Mutational analysis of an antibody Fv designed against a Nitrosopumilus output domain-containing protein

Target, Nitrosopumilus output domain-containing protein (possibly a single domain of it): MSESYDEYRELVAVAVEHALLVMGKLEFHKIQSVLHERYGITTANSLDNPEYLKNILRDYFGNSYQDILDTIYQVIDDKKDVKVIKDFLYVMGT

Starting Fv, with each chain numbered sequentially: VH: EVQLQQSGGELAKPGASVKMSCKSSGYSYPLIIMHWAKQAAGAGLEWIGYILFLEGHTAYNAAFKGKATLAADKSSSTAYMAAAALTSEDSAVYYCARDINLYYLYWGQGTTLTVSS VL: DVLMTQAPLTLPVSLGDQASISCRSSQAVVVGGTLYFLEWYLQKPGQSPALLIYKGSNRYSGVPDRFSGSGSGTDFTLKISRVEAEDLGVYYCFQDLYEPYTFGGGTKLEIK

Backbone model:
Amino acid sequence: MSESYDEYRELVAVAVEHALLVMGKLEFHKIQSVLHERYGITTANSLDNPEYLKNILRDYFGNSYQDILDTIYQVIDDKKDVKVIKDFLYVMGT
Amino acid sequence: EVQLQQSGGELAKPGASVKMSCKSSGYSYPLIIMHWAKQAAGAGLEWIGYILFLEGHTAYNAAFKGKATLAADKSSSTAYMAAAALTSEDSAVYYCARDINLYYLYWGQGTTLTVSS
Amino acid sequence: DVLMTQAPLTLPVSLGDQASISCRSSQAVVVGGTLYFLEWYLQKPGQSPALLIYKGSNRYSGVPDRFSGSGSGTDFTLKISRVEAEDLGVYYCFQDLYEPYTFGGGTKLEIK
Repeated sequence: MSESYDEYRELVAVAVEHALLVMGKLEFHKIQSVLHERYGITTANSLDNPEYLKNILRDYFGNSYQDILDTIYQVIDDKKDVKVIKDFLYVMGT
Repeated sequence: EVQLQQSGGELAKPGASVKMSCKSSGYSYPLIIMHWAKQAAGAGLEWIGYILFLEGHTAYNAAFKGKATLAADKSSSTAYMAAAALTSEDSAVYYCARDINLYYLYWGQGTTLTVSS
Repeated sequence: DVLMTQAPLTLPVSLGDQASISCRSSQAVVVGGTLYFLEWYLQKPGQSPALLIYKGSNRYSGVPDRFSGSGSGTDFTLKISRVEAEDLGVYYCFQDLYEPYTFGGGTKLEIK
């Protein structure tokens, strides 16, 4: 597959955003607010900053974090073996 | 550049079912969120629910659970709303509305449902 | 449910008047203290709703600057500095933060 880093960034951002919206619009906006205030980023930067995203999501969602991760896996689907996405998923899962 | 095209008006008998559609175009972001709202004649707007196209996740106003069913076809960018066990109280204009950047709604033209009494 | 209460229900005006429409929510519709999920829509006769204001005070592109939105907490106001004939119709406030999302009852702006 010949896709640019920007296309992978968009896929990961969509996966994360979808997973948060399944939890609720309120939850989506609260996470965006915390990402921005704490790190100056948004969910659009999810591929670039998996540790920041993981820390916030685990803190906020606790036991529900795995449900978010499972939804992210489902959306990413056939791209899960792409190197940069695989590295992202490894960070999110540990 | 967002465009929404809703299906044509419906005339139904009490107890029947209807299914209306809303086709979205002109916006390329893959995460489509489509809302539906009801407006009975001479009345205000009432939120029915939304559907996320990507995986078909839905949320409903409890007042419409069991009455309305939302569905989407991602490949055609089309949302559907079905309503069953119709009564005259279901007569209304039904709008689809696309959620834009999670901040506001862009509205379709509406589909008029008339349930004969 | 978040109850959205508009006042007045009917607002008769002469063209060129200033108009003011109130919307009160039963709880605050804010994230981060400053990001309000409160919109104003105008439904002109025979038309679907169209966006005027989002995030409480942001004017949508192409909306004339005679429209302004303000407020915080639970109290929101839409103002029209000089009413024109094209402004007539029903105004709705809407919150889309807490499910179920809810509309105000509407304010009909009409000629005296």

All structures and binding outcomes described here are computed predictions, not measurements.

Trial 1. The heavy-chain Pro30Ala variant is predicted to be a poorer binder than the starting design, which is the initial reference. Pro30, in CDR-H1, rests against target Val14, whereas alanine makes no lasting contact. Neighbouring heavy-chain Leu31 also loses its packing against target His18 and Leu21, suggesting that the rigid proline ring both supplies nonpolar surface and positions the loop. Proline is retained.

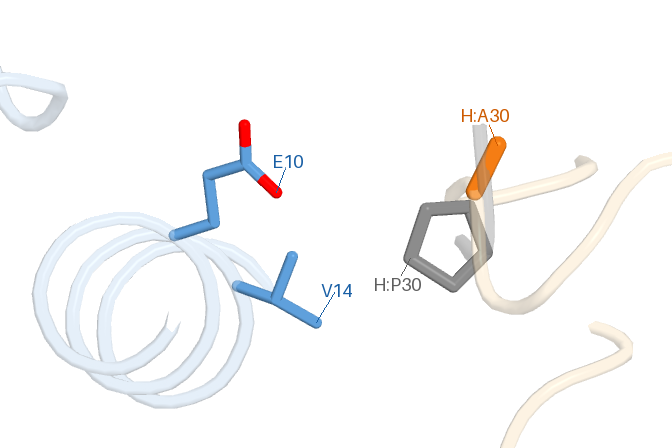
Heavy-chain Pro30Ala with target Glu10 and Val14, showing the old side chain in gray, the new one in orange and target residues in blue. Throughout, dashed lines are the polar contacts of just the one model drawn; the text goes by what most predictions agree on, which may be fewer bonds.

Trial 2. If the heavy chain undergoes Tyr29Arg, the complex is expected to form less readily. This CDR-H1 tyrosine lies against target Val14 and hydrogen-bonds to target Glu17. Arginine forms salt bridges with target Glu10 and Glu17 but gives up the Val14 contact, while heavy-chain Leu54 and Tyr103 lose their packing with target Val75 and His29, respectively. The new charge pairs apparently do not repay the lost packing, and the reference is unchanged.

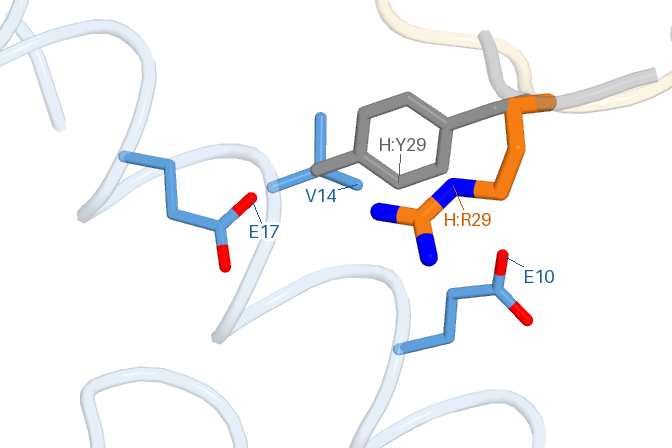
Heavy-chain Tyr29Arg with target Glu10, Val14 and Glu17.

Trial 3. With light-chain Val31Ala in place, predicted binding is weaker than for the reference. Val31, in CDR-L1, sits against target His29 and Lys30, but the shorter alanine only grazes His29. Heavy-chain Tyr103 also ceases to pack against that histidine. The branched valine probably provides the reach needed to cover this part of the helix, and it is kept.

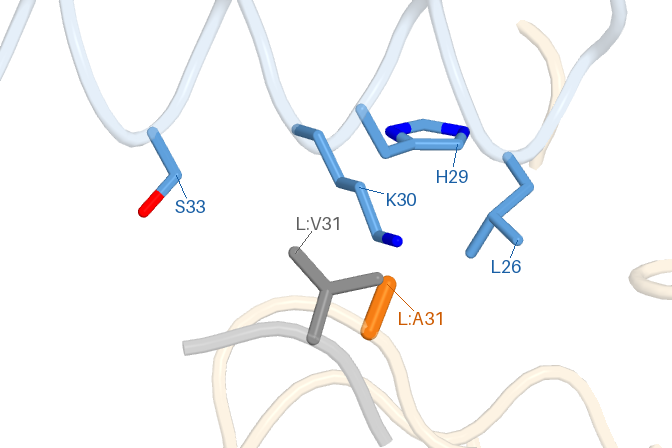
Light-chain Val31Ala with target Leu26, His29, Lys30 and Ser33.

Trial 4. The light-chain Tyr98Phe variant is modelled as a binder equivalent to the reference. Both aromatic side chains at this CDR-L3 position lie against target Leu26. The tyrosine hydroxyl thus appears to add little, as is reasonable beside a nonpolar partner, and the mutation is not carried forward.

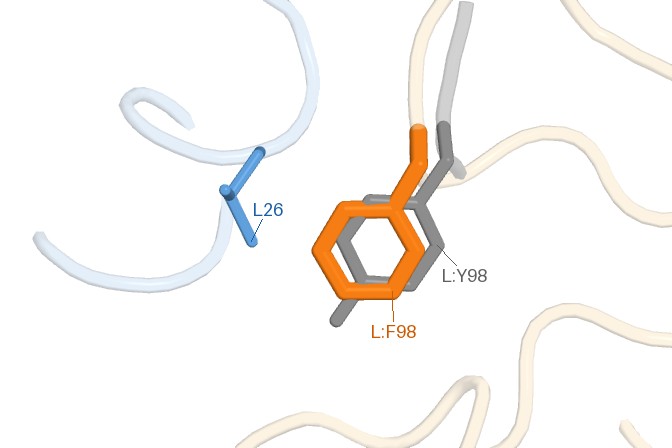
Light-chain Tyr98Phe with target Leu26.

Trial 5. If the light chain undergoes Leu97Trp, the complex is predicted to form far less readily. Leu97, in CDR-L3, makes a hydrophobic contact with target Leu26. The tryptophan variant cannot be placed reliably, so its contacts offer no explanation. The bulky indole may simply not fit the space that leucine occupies. Leucine stays.

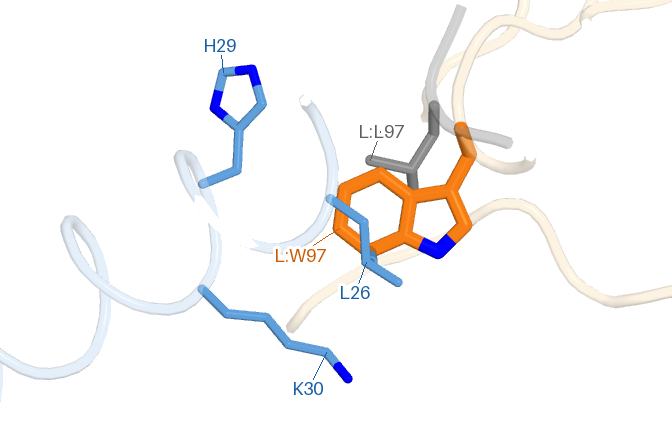
Light-chain Leu97Trp with target Leu26, His29 and Lys30.

Trial 6. With heavy-chain Tyr50Phe in place, computed binding is about the same as for the reference. Tyr50, in CDR-H2, only brushes target Leu21, and phenylalanine has no persistent contact with the target. Neither the hydroxyl nor this marginal contact seems to matter much, and the reference keeps tyrosine.

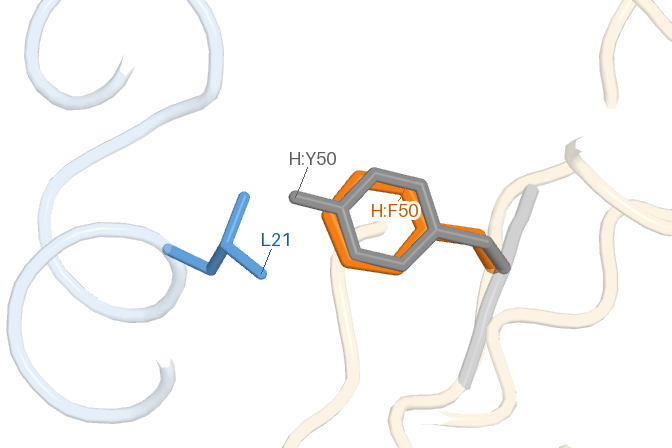
Heavy-chain Tyr50Phe with target Leu21.

Trial 7. The heavy-chain Leu54Thr variant is predicted to be a severely compromised binder. Leu54, in CDR-H2, packs against target His18 and Val75. Threonine still contacts His18 and adds a hydrogen bond to it, but no longer reaches Val75. The Fv also shifts on the target: heavy-chain Leu31 and Leu52 part from target Leu21, and light-chain Val31 from target Lys30. The longer nonpolar side chain probably anchors the binding orientation in a way that the hydrogen bond cannot, and it is retained.

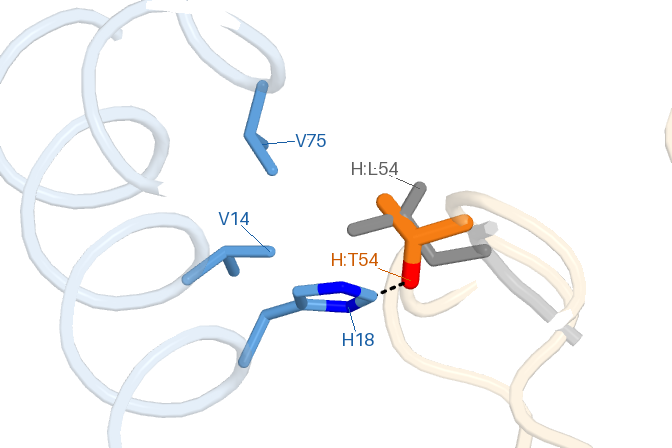
Heavy-chain Leu54Thr with target Val14, His18 and Val75.

Trial 8. If the heavy chain undergoes His57Leu, the complex is expected to form less readily. Histidine and leucine at this CDR-H2 position both meet target Val22, so the contacts do not explain the decline. Greater hydrophobicity is evidently not enough to help here, even opposite a valine. The reference is unchanged.

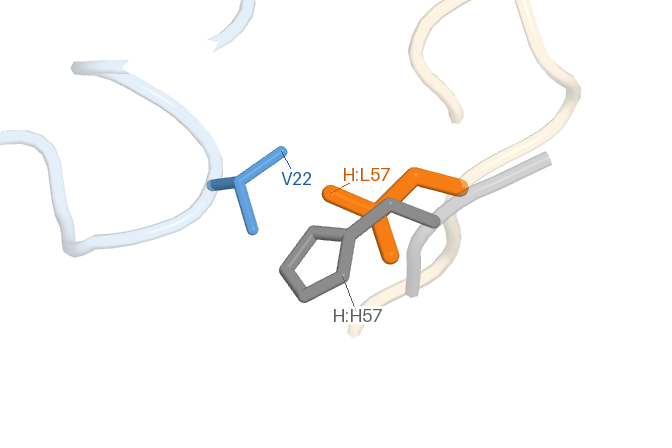
Heavy-chain His57Leu with target Val22.

Trial 9. With light-chain Leu97Phe in place, modelled binding is weaker than for the reference. Phenylalanine preserves the contact with target Leu26, and light-chain Leu35 gains one with target His29. However, heavy-chain Pro30 and Leu102 lose their packing against target Val14 and His29, respectively, and the backbone hydrogen bond between light-chain Asp96 and target Lys25 disappears. Together with the tryptophan result, this suggests that an aromatic ring fits the site less well than leucine and disturbs the wider interface. The mutation is discarded.

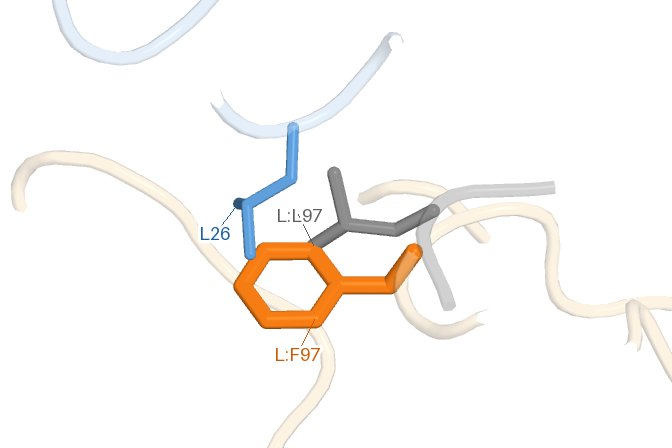
Light-chain Leu97Phe with target Leu26.

Trial 10. The light-chain Tyr101Phe variant is predicted to be an improved binder. Either ring at this CDR-L3 position lies against target Lys25. Elsewhere, heavy-chain Leu31 exchanges its contact with target Leu21 for one with Val14, and heavy-chain Tyr103 eases away from target His29. A ring without a hydroxyl may better suit the aliphatic stem of the lysine, although the contacts do not establish the cause. This variant becomes the reference.

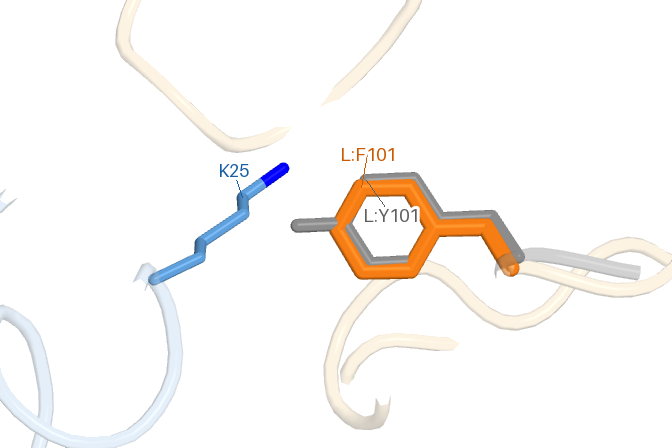
Light-chain Tyr101Phe with target Lys25.

Trial 11. If the heavy chain undergoes Tyr103Asn, the complex is expected to form about as readily as with the new reference. Tyr103, in CDR-H3, now only skims target His29, and asparagine makes no stable contact. Heavy-chain Leu31 moves from target Val14 back to Leu21, and light-chain Asp96 loses its backbone hydrogen bond with target Lys25, with little net effect. The ring at position 103 appears dispensable in this background, but the mutation is not adopted.

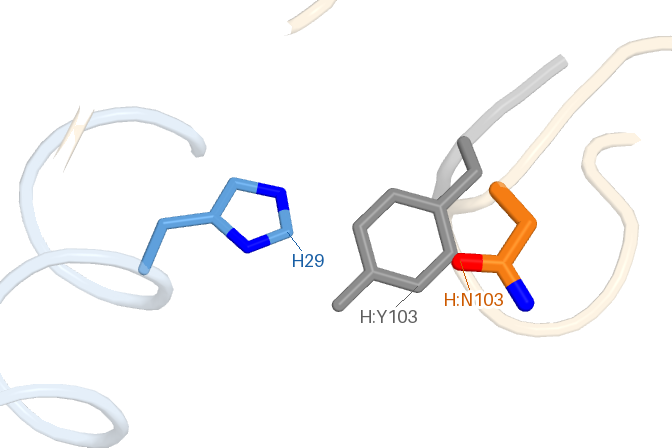
Heavy-chain Tyr103Asn with target His29.

Trial 12. With heavy-chain Ile33Asp in place, predicted binding is much weaker than for the reference. Ile33, in CDR-H1, has only a glancing contact with target Leu21, and aspartate has none that persists. Light-chain Phe37 gains packing against target Lys25, but heavy-chain Leu31 loses its hold on target Val14, Glu17 and His18. Isoleucine may support the loop that presents Leu31, a role poorly suited to a carboxylate, which is costly to shield from water. Isoleucine is retained.

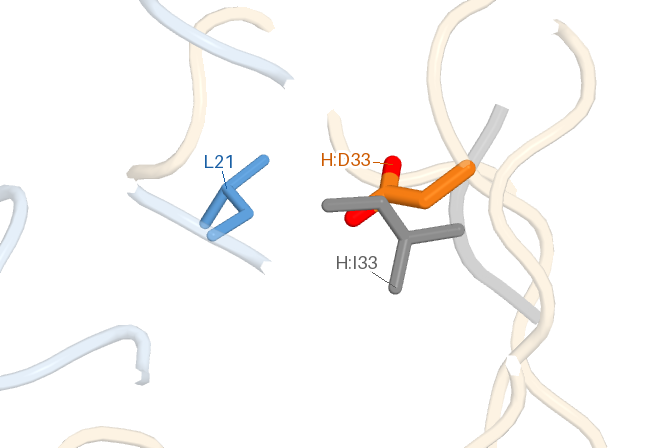
Heavy-chain Ile33Asp with target Leu21.

Trial 13. The light-chain Leu97Glu variant is modelled as a far poorer binder than the reference. Glutamate still lies against target Leu26, but the backbone hydrogen bond between light-chain Asp96 and target Lys25 is lost. In the heavy chain, Tyr29 gains contact with target Val14, while Leu31 trades that residue for target Leu21. The likely penalty is a charge placed against a hydrophobic side chain. Taken with the aromatic substitutions, this implies that both the shape and the nonpolar character of leucine matter, and it is kept.

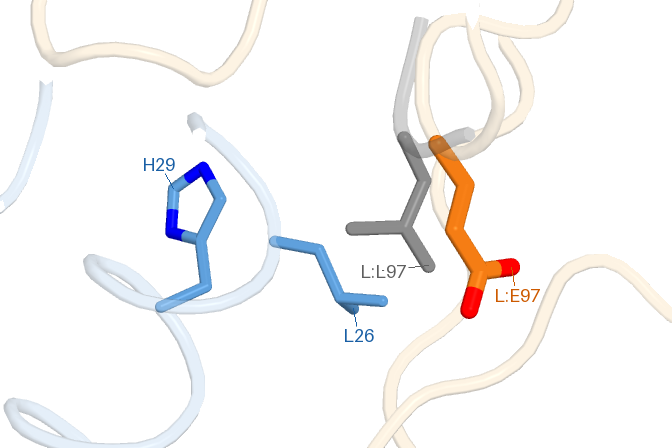
Light-chain Leu97Glu with target Leu26 and His29.

Trial 14. If the heavy chain undergoes Glu55Arg, the complex is predicted to form more readily. In the reference, this CDR-H2 glutamate packs against target His18 but lacks the hydrogen bond to target Gln74 seen in the starting design. Arginine keeps the His18 contact and both packs against and hydrogen-bonds to Gln74. No salt bridge appears, so the benefit plausibly comes from its longer reach and its hydrogen-bond-donating guanidinium group. The mutation joins light-chain Tyr101Phe in the reference.

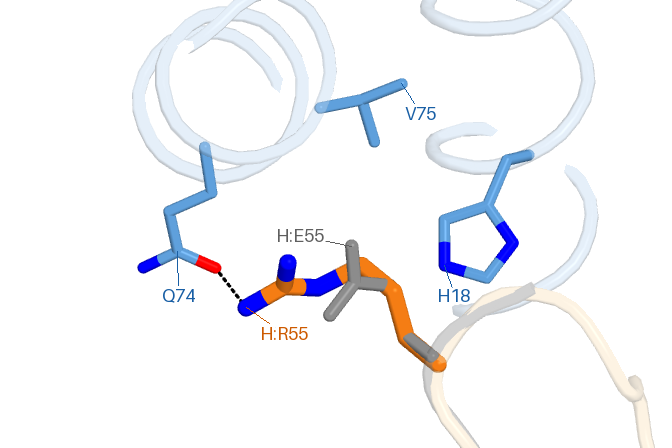
Heavy-chain Glu55Arg with target His18, Gln74 and Val75.

Trial 15. With light-chain Tyr98Ile in place, computed binding is about the same as for the updated reference. Isoleucine does not maintain the tyrosine's contact with target Leu26. Heavy-chain Tyr29 gains a hydrogen bond to target Glu17, while heavy-chain Leu102 loses its backbone hydrogen bond with target His29. Packing from light-chain position 98 seems to contribute little, although these other changes could mask a small effect. Tyrosine stays.

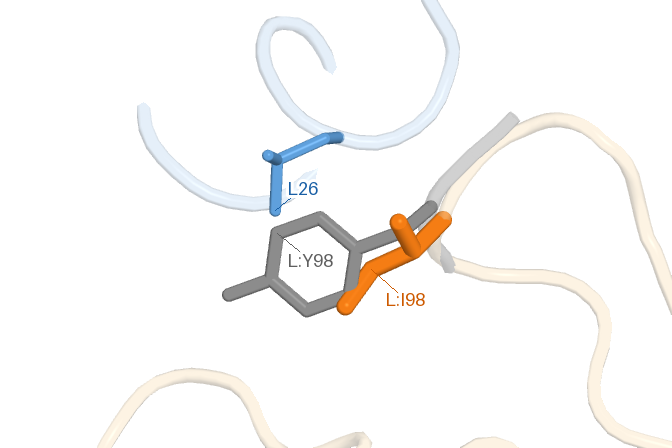
Light-chain Tyr98Ile with target Leu26.

Trial 16. The light-chain Tyr98Phe variant, now built on the doubly mutated reference, is again predicted to be an equivalent binder. Phenylalanine preserves the packing against target Leu26, and heavy-chain Tyr29 gains a hydrogen bond to target Glu17 without evident benefit. The hydroxyl at position 98 appears unnecessary in either background, and the reference is unchanged.

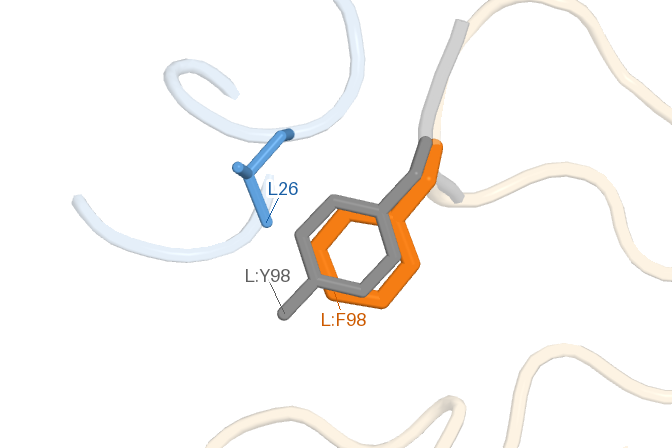
Light-chain Tyr98Phe beside target Leu26.

Trial 17. If the heavy chain undergoes Ile33Val, the complex is expected to form about as readily as with the reference. Like isoleucine, valine only brushes target Leu21. Heavy-chain Tyr29 gains packing with target Glu10 and Val14 and a hydrogen bond to Glu17. Meanwhile, heavy-chain Leu31 loses target Val14, and heavy-chain Leu102 loses its packing against target Lys25 and His29. The contrast with aspartate suggests that a branched nonpolar residue suffices here, even if slightly smaller. The mutation is not carried forward.

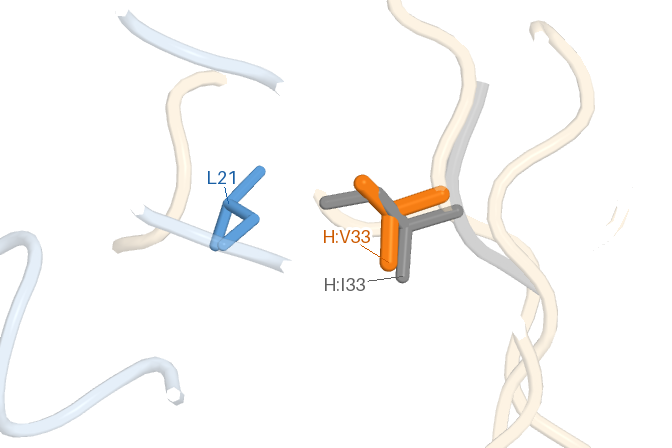
Heavy-chain Ile33Val with target Leu21.

The best design overall combines light-chain Tyr101Phe with heavy-chain Glu55Arg. It is predicted to bind far better than the starting Fv, and its interface is modelled with confidence.

Final Fv: VH: EVQLQQSGGELAKPGASVKMSCKSSGYSYPLIIMHWAKQAAGAGLEWIGYILFLRGHTAYNAAFKGKATLAADKSSSTAYMAAAALTSEDSAVYYCARDINLYYLYWGQGTTLTVSS VL: DVLMTQAPLTLPVSLGDQASISCRSSQAVVVGGTLYFLEWYLQKPGQSPALLIYKGSNRYSGVPDRFSGSGSGTDFTLKISRVEAEDLGVYYCFQDLYEPFTFGGGTKLEIK

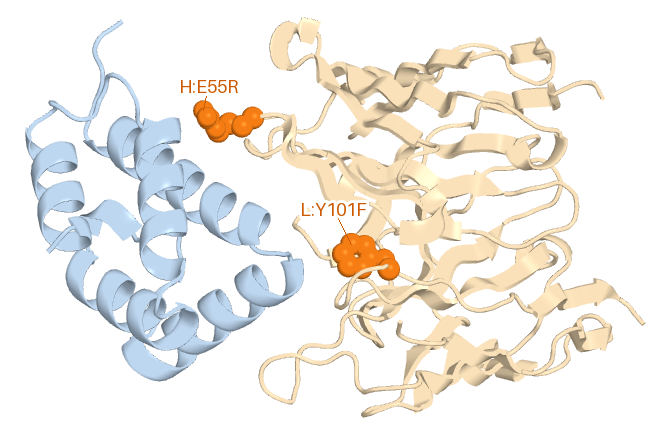
The whole final complex, with the target in pale blue, the Fv in pale orange and the side chains of heavy-chain Arg55 and light-chain Phe101 as orange spheres.

The predictions favor a binder that covers this helical surface with closely fitted, mostly nonpolar side chains and supplies polar partners for target Lys25 and Gln74. Heavy-chain Pro30, Leu31, Leu52 and Leu54 together cover target Val14, Glu17, His18, Leu21 and Val75. Around them, the preferred heavy-chain residues are tyrosine over arginine at 29, isoleucine or valine at 33, arginine at 55 to reach target Gln74, and histidine over leucine at 57 beside target Val22.

Target Lys25 forms salt bridges with heavy-chain Asp99 and light-chain Asp96 and is flanked by heavy-chain Leu102, which also contacts target Leu21, Phe28 and His29. These binder positions, like heavy-chain Leu31 and Leu52, are not varied, so their importance is inferred from the modelled structure. In the light chain, the predictions favor phenylalanine at 101 against target Lys25, leucine at 97 against target Leu26, and valine at 31 against target His29 and Lys30. Light-chain position 98 and heavy-chain positions 50 and 103 tolerate the substitutions tried.

The predictions argue against shrinking heavy-chain Pro30, heavy-chain Leu54 or light-chain Val31, against aromatic bulk at light-chain 97, and against acidic residues there or at heavy-chain 33. They also disfavor giving up nonpolar packing to gain a salt bridge or hydrogen bond.